# Side-chain substitutions in a nanobody against an actinomycete inclusion body protein

A phenylalanine near the C terminus of the target, an inclusion body protein from Actinomycetes, marked the site, projecting from a strand close to a leucine and several acidic loop residues.

Target sequence: MATDVRLVRLYVSSFVNGTEDDTPNVVGGNPNSPFHLMLQADASAQAGDNKYAYTLIISARSTSGSTTTFAPQTHNEQAGVPALDWSKVTPGANNGYTKQSTYQINASDFQANGLYEFIGVLRLGDGSVSTVRSNEFFIA

Starting nanobody: QLQLVESGGGLVQAGGSLRLSCTASGSVVLMGWFRQGPGKEREFVALINRGGSRTYYVDSVKGRFTISRDNAKNTLYLQMNSLKSEDTAVYYCAAKGRGPGSSFYWGKGTRVTVSS

Predicted starting complex, target first:
């Protein structure tokens, strides 16, 4: 889909910018550890240069028969803004943008012994939409 | 496409034992068992990581059920001892394949009925 701002990848890990992890809340045997959700997005040069506004909604669901108490997170943001983790893909040569953001997740928002996924939905002012799903993961 | 085939379900008297097996058609990282009793939501039973070094159990089966796996055969086991009527359910194998963004695949289930 040719959108000016799009979601590329969503995944969980035990660590900020860590490797994708299917049991992210267990660090050193502690099942109550916070874990991290990584979001990758890109934007056209026009969207980043002109700081296009978008709404990003991050939600979670159980894939194994129970519900999570993780409330949907709504972010009203602009492409190309460095404080929102946007930067040019390649300095000097490329005029497109990339975003790599991390969100800390409380394992207590998830019933233990369940399988879950996150879903990201990004809406631009022109009505275009981009979606992404994370890896499925187990909360111990 | 990963396929999972369960076996070993059946009718057993309370206090008895059964061993469930699940064979995966390809390489898997996490494997586990879920169950769905009559009129109930599907619930977690047990999960095991690839190396076998970490196992997880729902409290109601701890000490009675043992999960294990044989990676050479791509096979998951659930040894169920001291069975109770509450353990009556369809037991589903679940397994996560390799690769980024991978999902869990589910078997068709095997029925376990525990009679009093």
């Amino acid at each position: 889909m040719a959108t000016d701002v799009r979601l590329v990848r969503l995944y969980v890990s035990s660590f900020v910018n860590g490797t994708e992890d299917d049991t992210p809340n267990v660090v050193g045997g502690n099942p109550n550890s916070p874990f991290h959700l990584m979001l990758q997005a890109d934007a056209s040069a026009q969207a980043g240069d002109n700081k296009y506004a978008y709404t990003l909604i991050i939600s979670a669901r159980s894939t194994s028969g129970s519900t999570t108490t993780f409330a949907p997170q709504t972010h009203n943001e602009q492409a190309g803004v460095p404080a929102l983790d946007w930067s040019k893909v390649t300095p000097g040569a490329n005029n497109g943008y990339t975003k790599q953001s991390t969100y800390q997740i409380n394992a207590s928002d998830f019933q233990a012994n369940g399988l879950y996924e996150f879903i990201g939905v990004l809406r631009l002012g022109d009505g275009s939409v981009s979606t992404v799903r994370s890896n499925e993961f187990f909360i111990a | 496409q990963l396929q999972l085939v369960e076996s070993g379900g059946g009718l057993v008297q309370a206090g008895g034992s059964l061993r469930l097996s699940c064979t995966a058609s390809g390489s898997v990282v996490l494997m586990g068992w879920f169950r769905q009793g009559p009129g109930k939501e599907r619930e977690f039973v047990a999960l095991i990581n690839r190396g076998g070094s970490r196992t997880y159990y729902v409290d109601s089966v701890k000490g009675r059920f043992t999960i294990s796996r044989d990676n050479a055969k791509n096979t998951l086991y659930l040894q169920m001892n001291s069975l109770k009527s509450e353990d009556t359910a369809v037991y589903y194998c679940a397994a996560k394949g390799r690769g980024p963004g991978s999902s869990f695949y589910w078997g068709k289930g095997t029925r376990v009925t525990v009679s009093s």

Numbering runs sequentially along each chain, without an antibody scheme. The nanobody's Phe44, Leu47 and Tyr56 surrounded that phenylalanine, target Phe138, while its Phe34, Phe104 and Trp106 met target Leu115. All structures and binding effects were computed, not measured. Each variant was built from, and compared with, the best design so far, called the template.

## 1. Lys96 to Arg, Phe104 to Asn

The binder's Lys96 formed a salt bridge with target Asp22, and its Phe104 lay against target Leu115 and Glu136. With Arg and Asn in their places, the predicted grip was far looser than before.

The variant could not be placed reliably. Losing an aromatic ring beside a leucine was a plausible cause, though the arginine may have contributed.

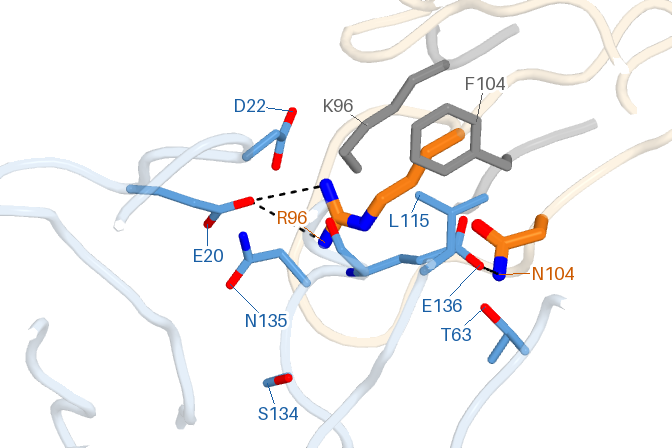
Lys96 to Arg and Phe104 to Asn, with old side chains gray, new ones orange, and target residues including Asp22, Leu115 and Glu136 blue. Only one of the repeated predictions is pictured each time, with dashes for its possible hydrogen bonds; a bond that most other predictions lack is treated as absent in the text.

## 2. Tyr56 to Ile, Ser102 to Tyr

Binder Tyr56 covered target Phe138 and Ala140, while binder Ser102 grazed target Glu20, Asn135 and Glu136. These substitutions hurt computed binding badly.

Ile56 reached only Phe138. Tyr102 met target Ser134 and Asn135 and made a backbone hydrogen bond with Glu136, but neighbouring Gly101 lost its bond to Glu20. Reduced coverage or a disturbed binder loop could have been responsible.

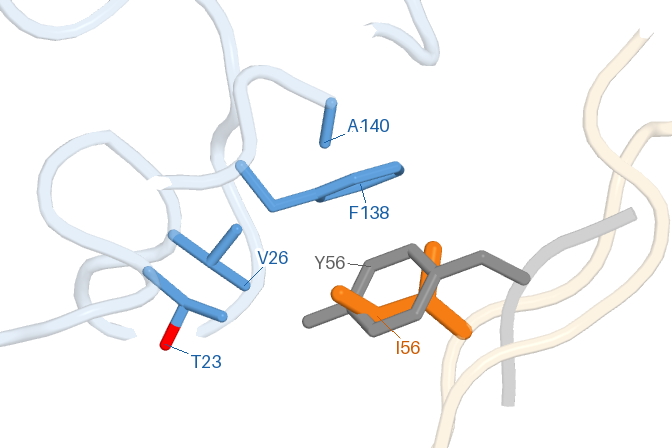
Tyr56 to Ile, beside target Phe138 and Ala140.

## 3. Leu30 to Lys, Leu47 to Glu

The binder's Leu30 rested on target Thr23, and its Leu47 on target Phe138. The variant with both positions charged was predicted to be a far worse binder than the template.

No dependable docked arrangement emerged. A carboxylate pressed against a phenyl ring would shed water with little compensation, though the lysine's share was unknown.

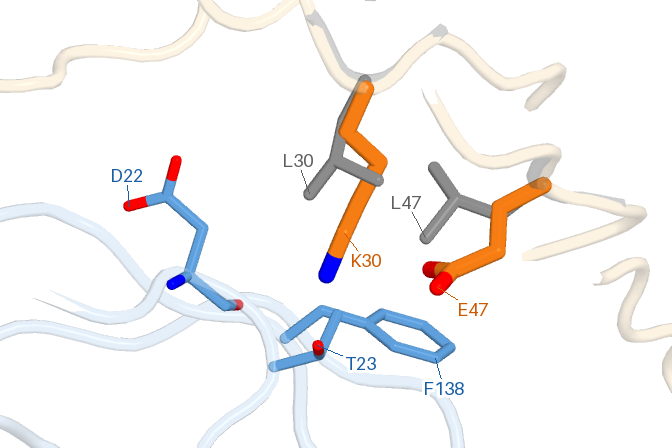
Leu30 to Lys and Leu47 to Glu, overlaid on the template's pose near target Asp22, Thr23 and Phe138.

## 4. Leu30 to Phe, Gly99 to Ala

Binder Leu30 touched target Thr23, and binder Gly99 only brushed target Glu20. The calculations indicated that enlarging both disfavored complex formation.

Phe30 contacted target Asp22 as well as Thr23, while Ala99 made no lasting contact. The ring may have crowded the aspartate, or alanine may have restricted the binder's loop.

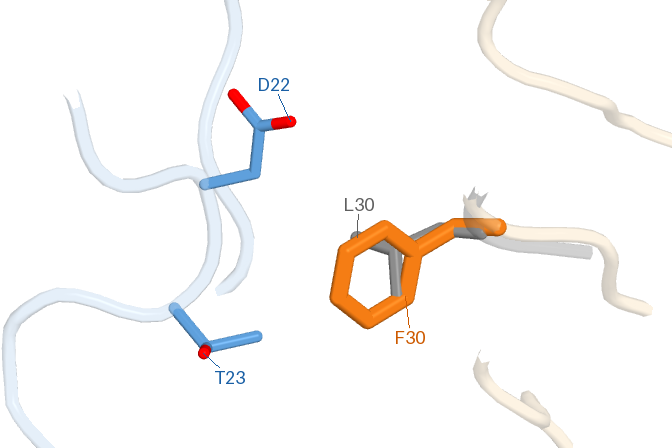
Leu30 to Phe, beside target Asp22 and Thr23.

## 5. Val29 to Ser, Gly101 to Leu

Binder Val29 sat at the fringe of target Asp22, and the backbone of binder Gly101 hydrogen-bonded to target Glu20. The variant's modelled grip was tighter than before, and it became the template.

Ser29 stayed at the edge of Asp22, and Leu101 merely skimmed target Arg133. These contacts did not explain the gain.

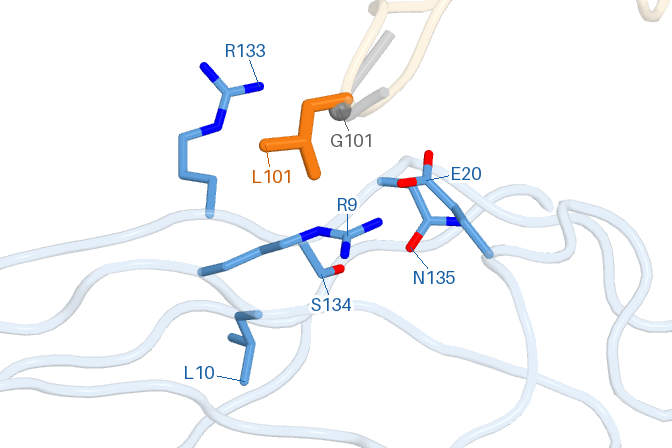
Gly101 to Leu, with target Glu20, Arg133 and Asn135.

## 6. Tyr56 to Leu, Ser103 to Thr

In this template, Tyr56 spanned target Val26, Phe138 and Ala140, while binder Ser103 lightly touched target Arg133 and Glu136. The pair greatly hurt predicted binding.

Thr103 gained a hydrogen bond to Glu136, but Leu56 missed Ala140 and, among other shifts, binder Phe34 left target Ser64. The added polar bonding apparently could not offset the poorer fit.

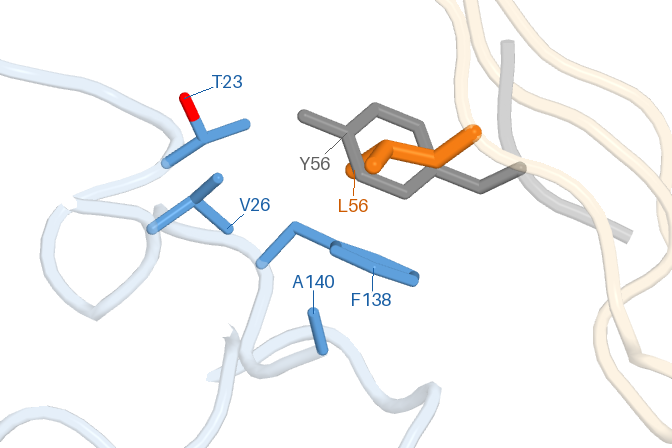
Tyr56 to Leu, with target Val26, Phe138 and Ala140.

## 7. Val28 to Thr, Lys96 to Asn

Binder Val28 had no consistent partner, whereas binder Lys96 lay against target Glu136 and formed its salt bridge with target Asp22. This variant was predicted to be a better binder, and both substitutions were carried forward.

Thr28 stayed out of contact. Asn96 and binder Ser29 now both hydrogen-bonded to Asp22, and binder Ser102 paired backbones with Glu136. The shorter amide may have let the binder settle closer, although its effect was not isolated.

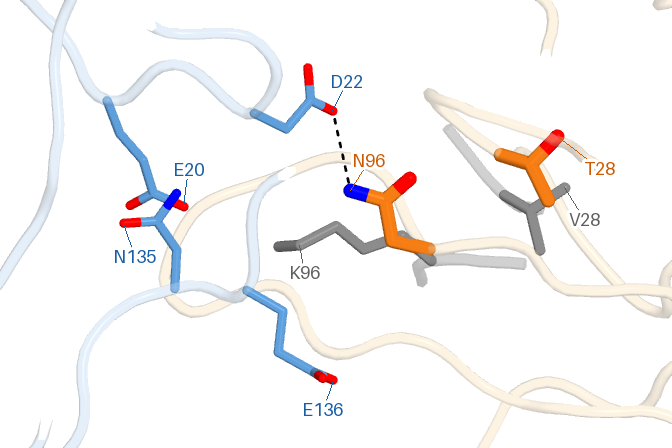
Lys96 to Asn and Val28 to Thr, with target Asp22 and Glu136.

## 8. Thr55 to Ile, Leu101 to Gly

Binder Thr55 lay clear of the target, and binder Leu101 by now bonded to target Glu20 through its backbone. In the calculations these substitutions favored complex formation, giving a new template.

Ile55 found no partner, and Gly101 kept the same bond, so the contacts left the improvement unexplained. Position 101 had now changed in both directions within improved variants, a caution against crediting either residue there.

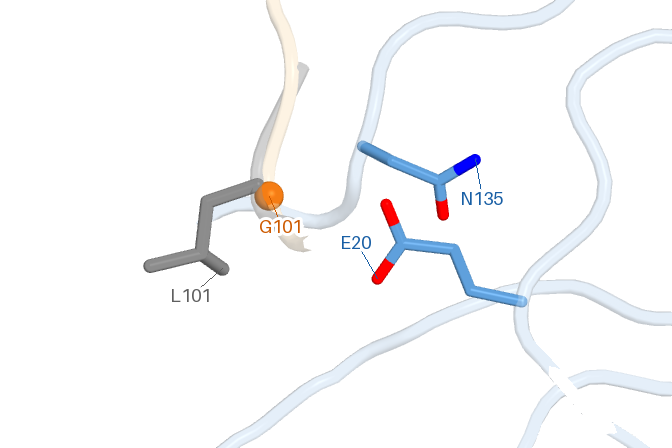
Leu101 to Gly, near target Glu20 and Asn135.

## 9. Leu47 to Val, Asn96 to Asp

Binder Leu47 leaned on target Phe138, and binder Asn96 hydrogen-bonded to target Asp22. The variant's expected grip was much looser than the template's.

Val47 still reached Phe138, but Asp96 put a negative charge beside Asp22. Repulsion in place of a hydrogen bond was the likely cost, perhaps compounded by the smaller valine.

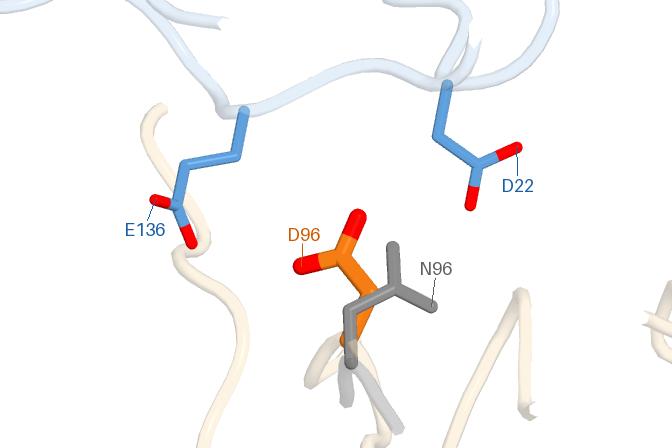
Asn96 to Asp, with target Asp22 and Glu136.

## 10. Gly51 to Asp, Ser103 to Arg

Binder Gly51 made no regular contact, and binder Ser103 just reached target Glu136. The substitutions neither clearly helped nor hurt predicted binding, so the template stayed.

Arg103 formed a salt bridge with target Glu117, bonded to the backbone of target Ser134 and lay along Glu136. It also approached target Arg133, whose like charge may have cancelled those gains.

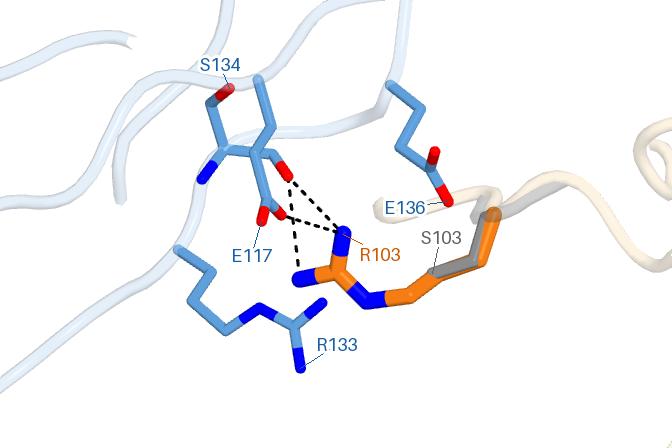
Ser103 to Arg, among target Glu117, Arg133, Ser134 and Glu136.

## 11. Leu30 to Ser, Gly101 to Asp

Binder Leu30 lay across target Asp22 and Thr23, and binder Gly101 held its backbone bond to target Glu20. The variant was modelled as a far worse binder than the template.

Ser30 hydrogen-bonded to Asp22 but gave up the leucine's packing, and Asp101 lost touch with Glu20. Both the missing nonpolar surface and an acid brought near another acid could have mattered.

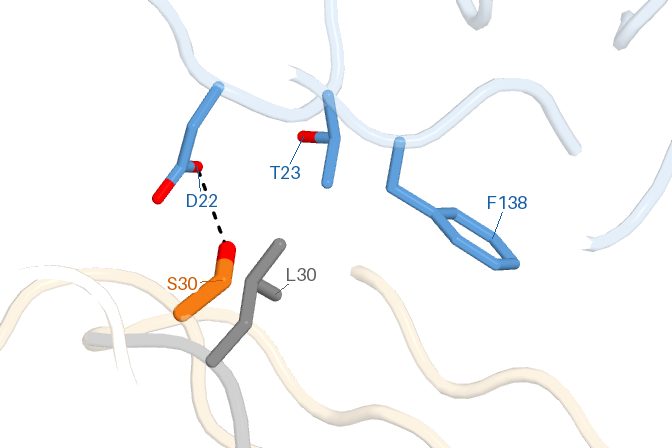
Leu30 to Ser, beside target Asp22 and Thr23.

## 12. Ser29 to His, Tyr56 to Leu

Binder Ser29 hydrogen-bonded to target Asp22, and binder Tyr56 covered target Phe138 and Ala140. The calculations indicated that this pair strongly disfavored complex formation.

His29 lost the hydrogen bond. As in variant 6, Leu56 missed Ala140 and binder Phe34 parted from target Ser64, suggesting that the tyrosine helped seat the wider interface.

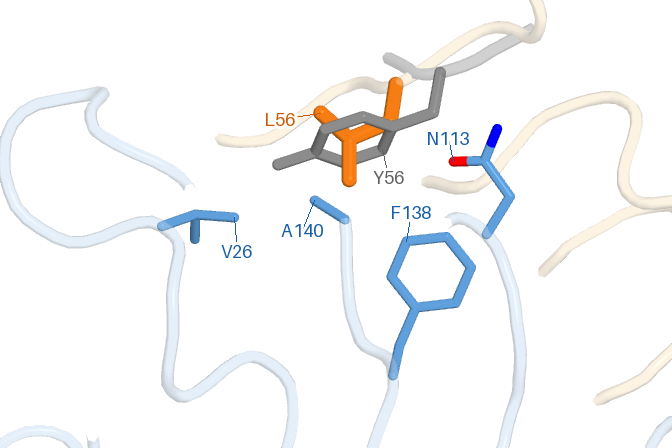
Tyr56 to Leu, with target Asn113, Phe138 and Ala140.

## 13. Ser29 to Asp, Tyr56 to Lys

Here charges replaced the binder serine that bonded to target Asp22 and the binder tyrosine over target Phe138 and Ala140. The predicted grip was far looser than before.

The variant's position on the target was uncertain. Presumably Asp29 would repel Asp22, and lysine would be a poor stand-in for a flat ring.

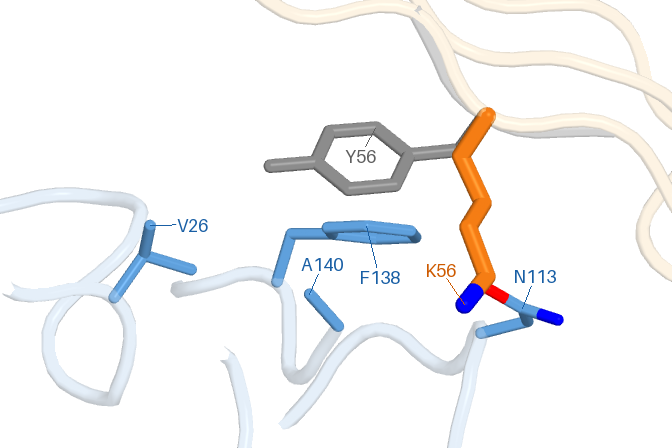
Tyr56 to Lys, superimposed on the template's pose near target Phe138 and Ala140.

## 14. Ser29 to Arg, Tyr56 to Ala

Binder Ser29, a partner of target Asp22, was lengthened, while binder Tyr56, against target Phe138 and Ala140, was cut to a methyl group. Together these hurt computed binding severely.

Arg29 formed salt bridges with target Glu20 and Asp22, but Ala56 had no persistent contact. Complementary charge apparently did not make up for the missing ring.

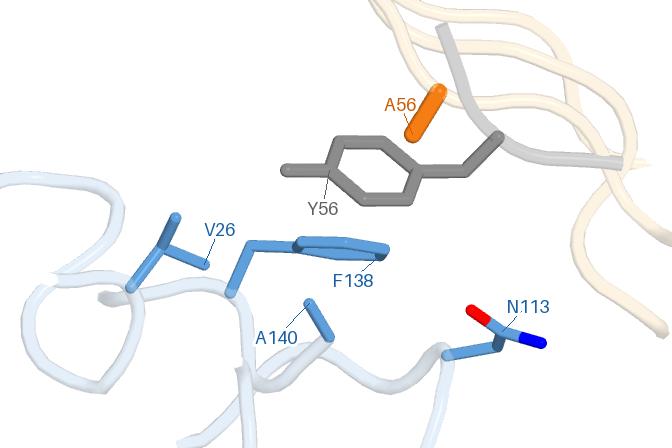
Tyr56 to Ala, with target Val26, Phe138 and Ala140.

## 15. Asn96 to Phe, Phe104 to Val

Binder Asn96 hydrogen-bonded to target Asp22, and binder Phe104 rested against target Leu115 and Glu136. This variant was predicted to be a much worse binder than the template.

Phe96 touched target Asp22, Leu115, Glu136 and Phe137 but lost the hydrogen bond. Val104 kept the old partners, including a backbone bond to Glu136. Covering a carboxylate without a donor, or shrinking residue 104, probably outweighed the extra contacts.

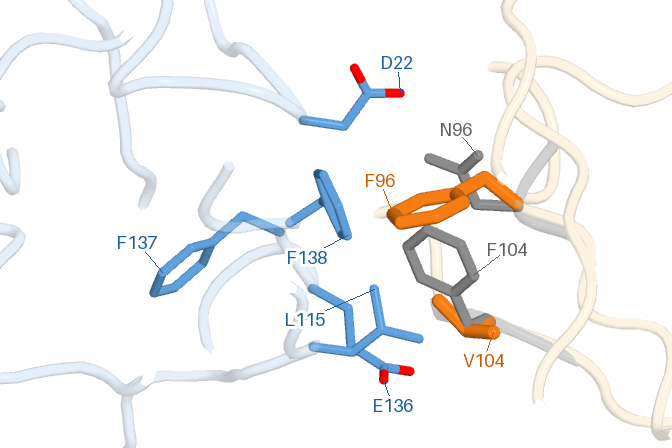
Asn96 to Phe and Phe104 to Val, with target Asp22, Leu115, Glu136 and Phe137.

## The best design and what the target favored

Variant 8 ranked highest, with predicted binding far better than the start's and a confidently modelled interface. It carried Val28 to Thr, Val29 to Ser, Thr55 to Ile and Lys96 to Asn.

Its sequence: QLQLVESGGGLVQAGGSLRLSCTASGSTSLMGWFRQGPGKEREFVALINRGGSRIYYVDSVKGRFTISRDNAKNTLYLQMNSLKSEDTAVYYCAANGRGPGSSFYWGKGTRVTVSS

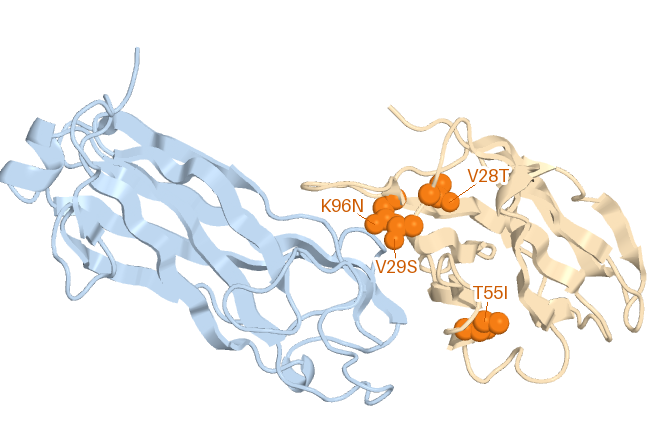
The final complex, with the target pale blue, the binder pale orange and side chains differing from the start as orange spheres.

The predictions favored large nonpolar side chains at the centre: binder Phe44, Leu47 and Tyr56 around target Phe138, and binder Phe34, Phe104 and Trp106 around target Leu115, though positions 34, 44 and 106 were never varied. Substitutions always came in pairs, but the case for Tyr56 was strongest, since every variant lacking it fared far worse.

Along the acidic loops, they favored small neutral hydrogen-bond donors at binder positions 29 and 96 facing target Asp22, leucine at binder position 30 against target Thr23, and backbone bonds from binder residues 101, 102 and 104 to target Glu20 and Glu136. They disfavored variants that put acids near target Asp22 or Glu20, or charged or smaller side chains against the nonpolar centre, even when new salt bridges formed elsewhere.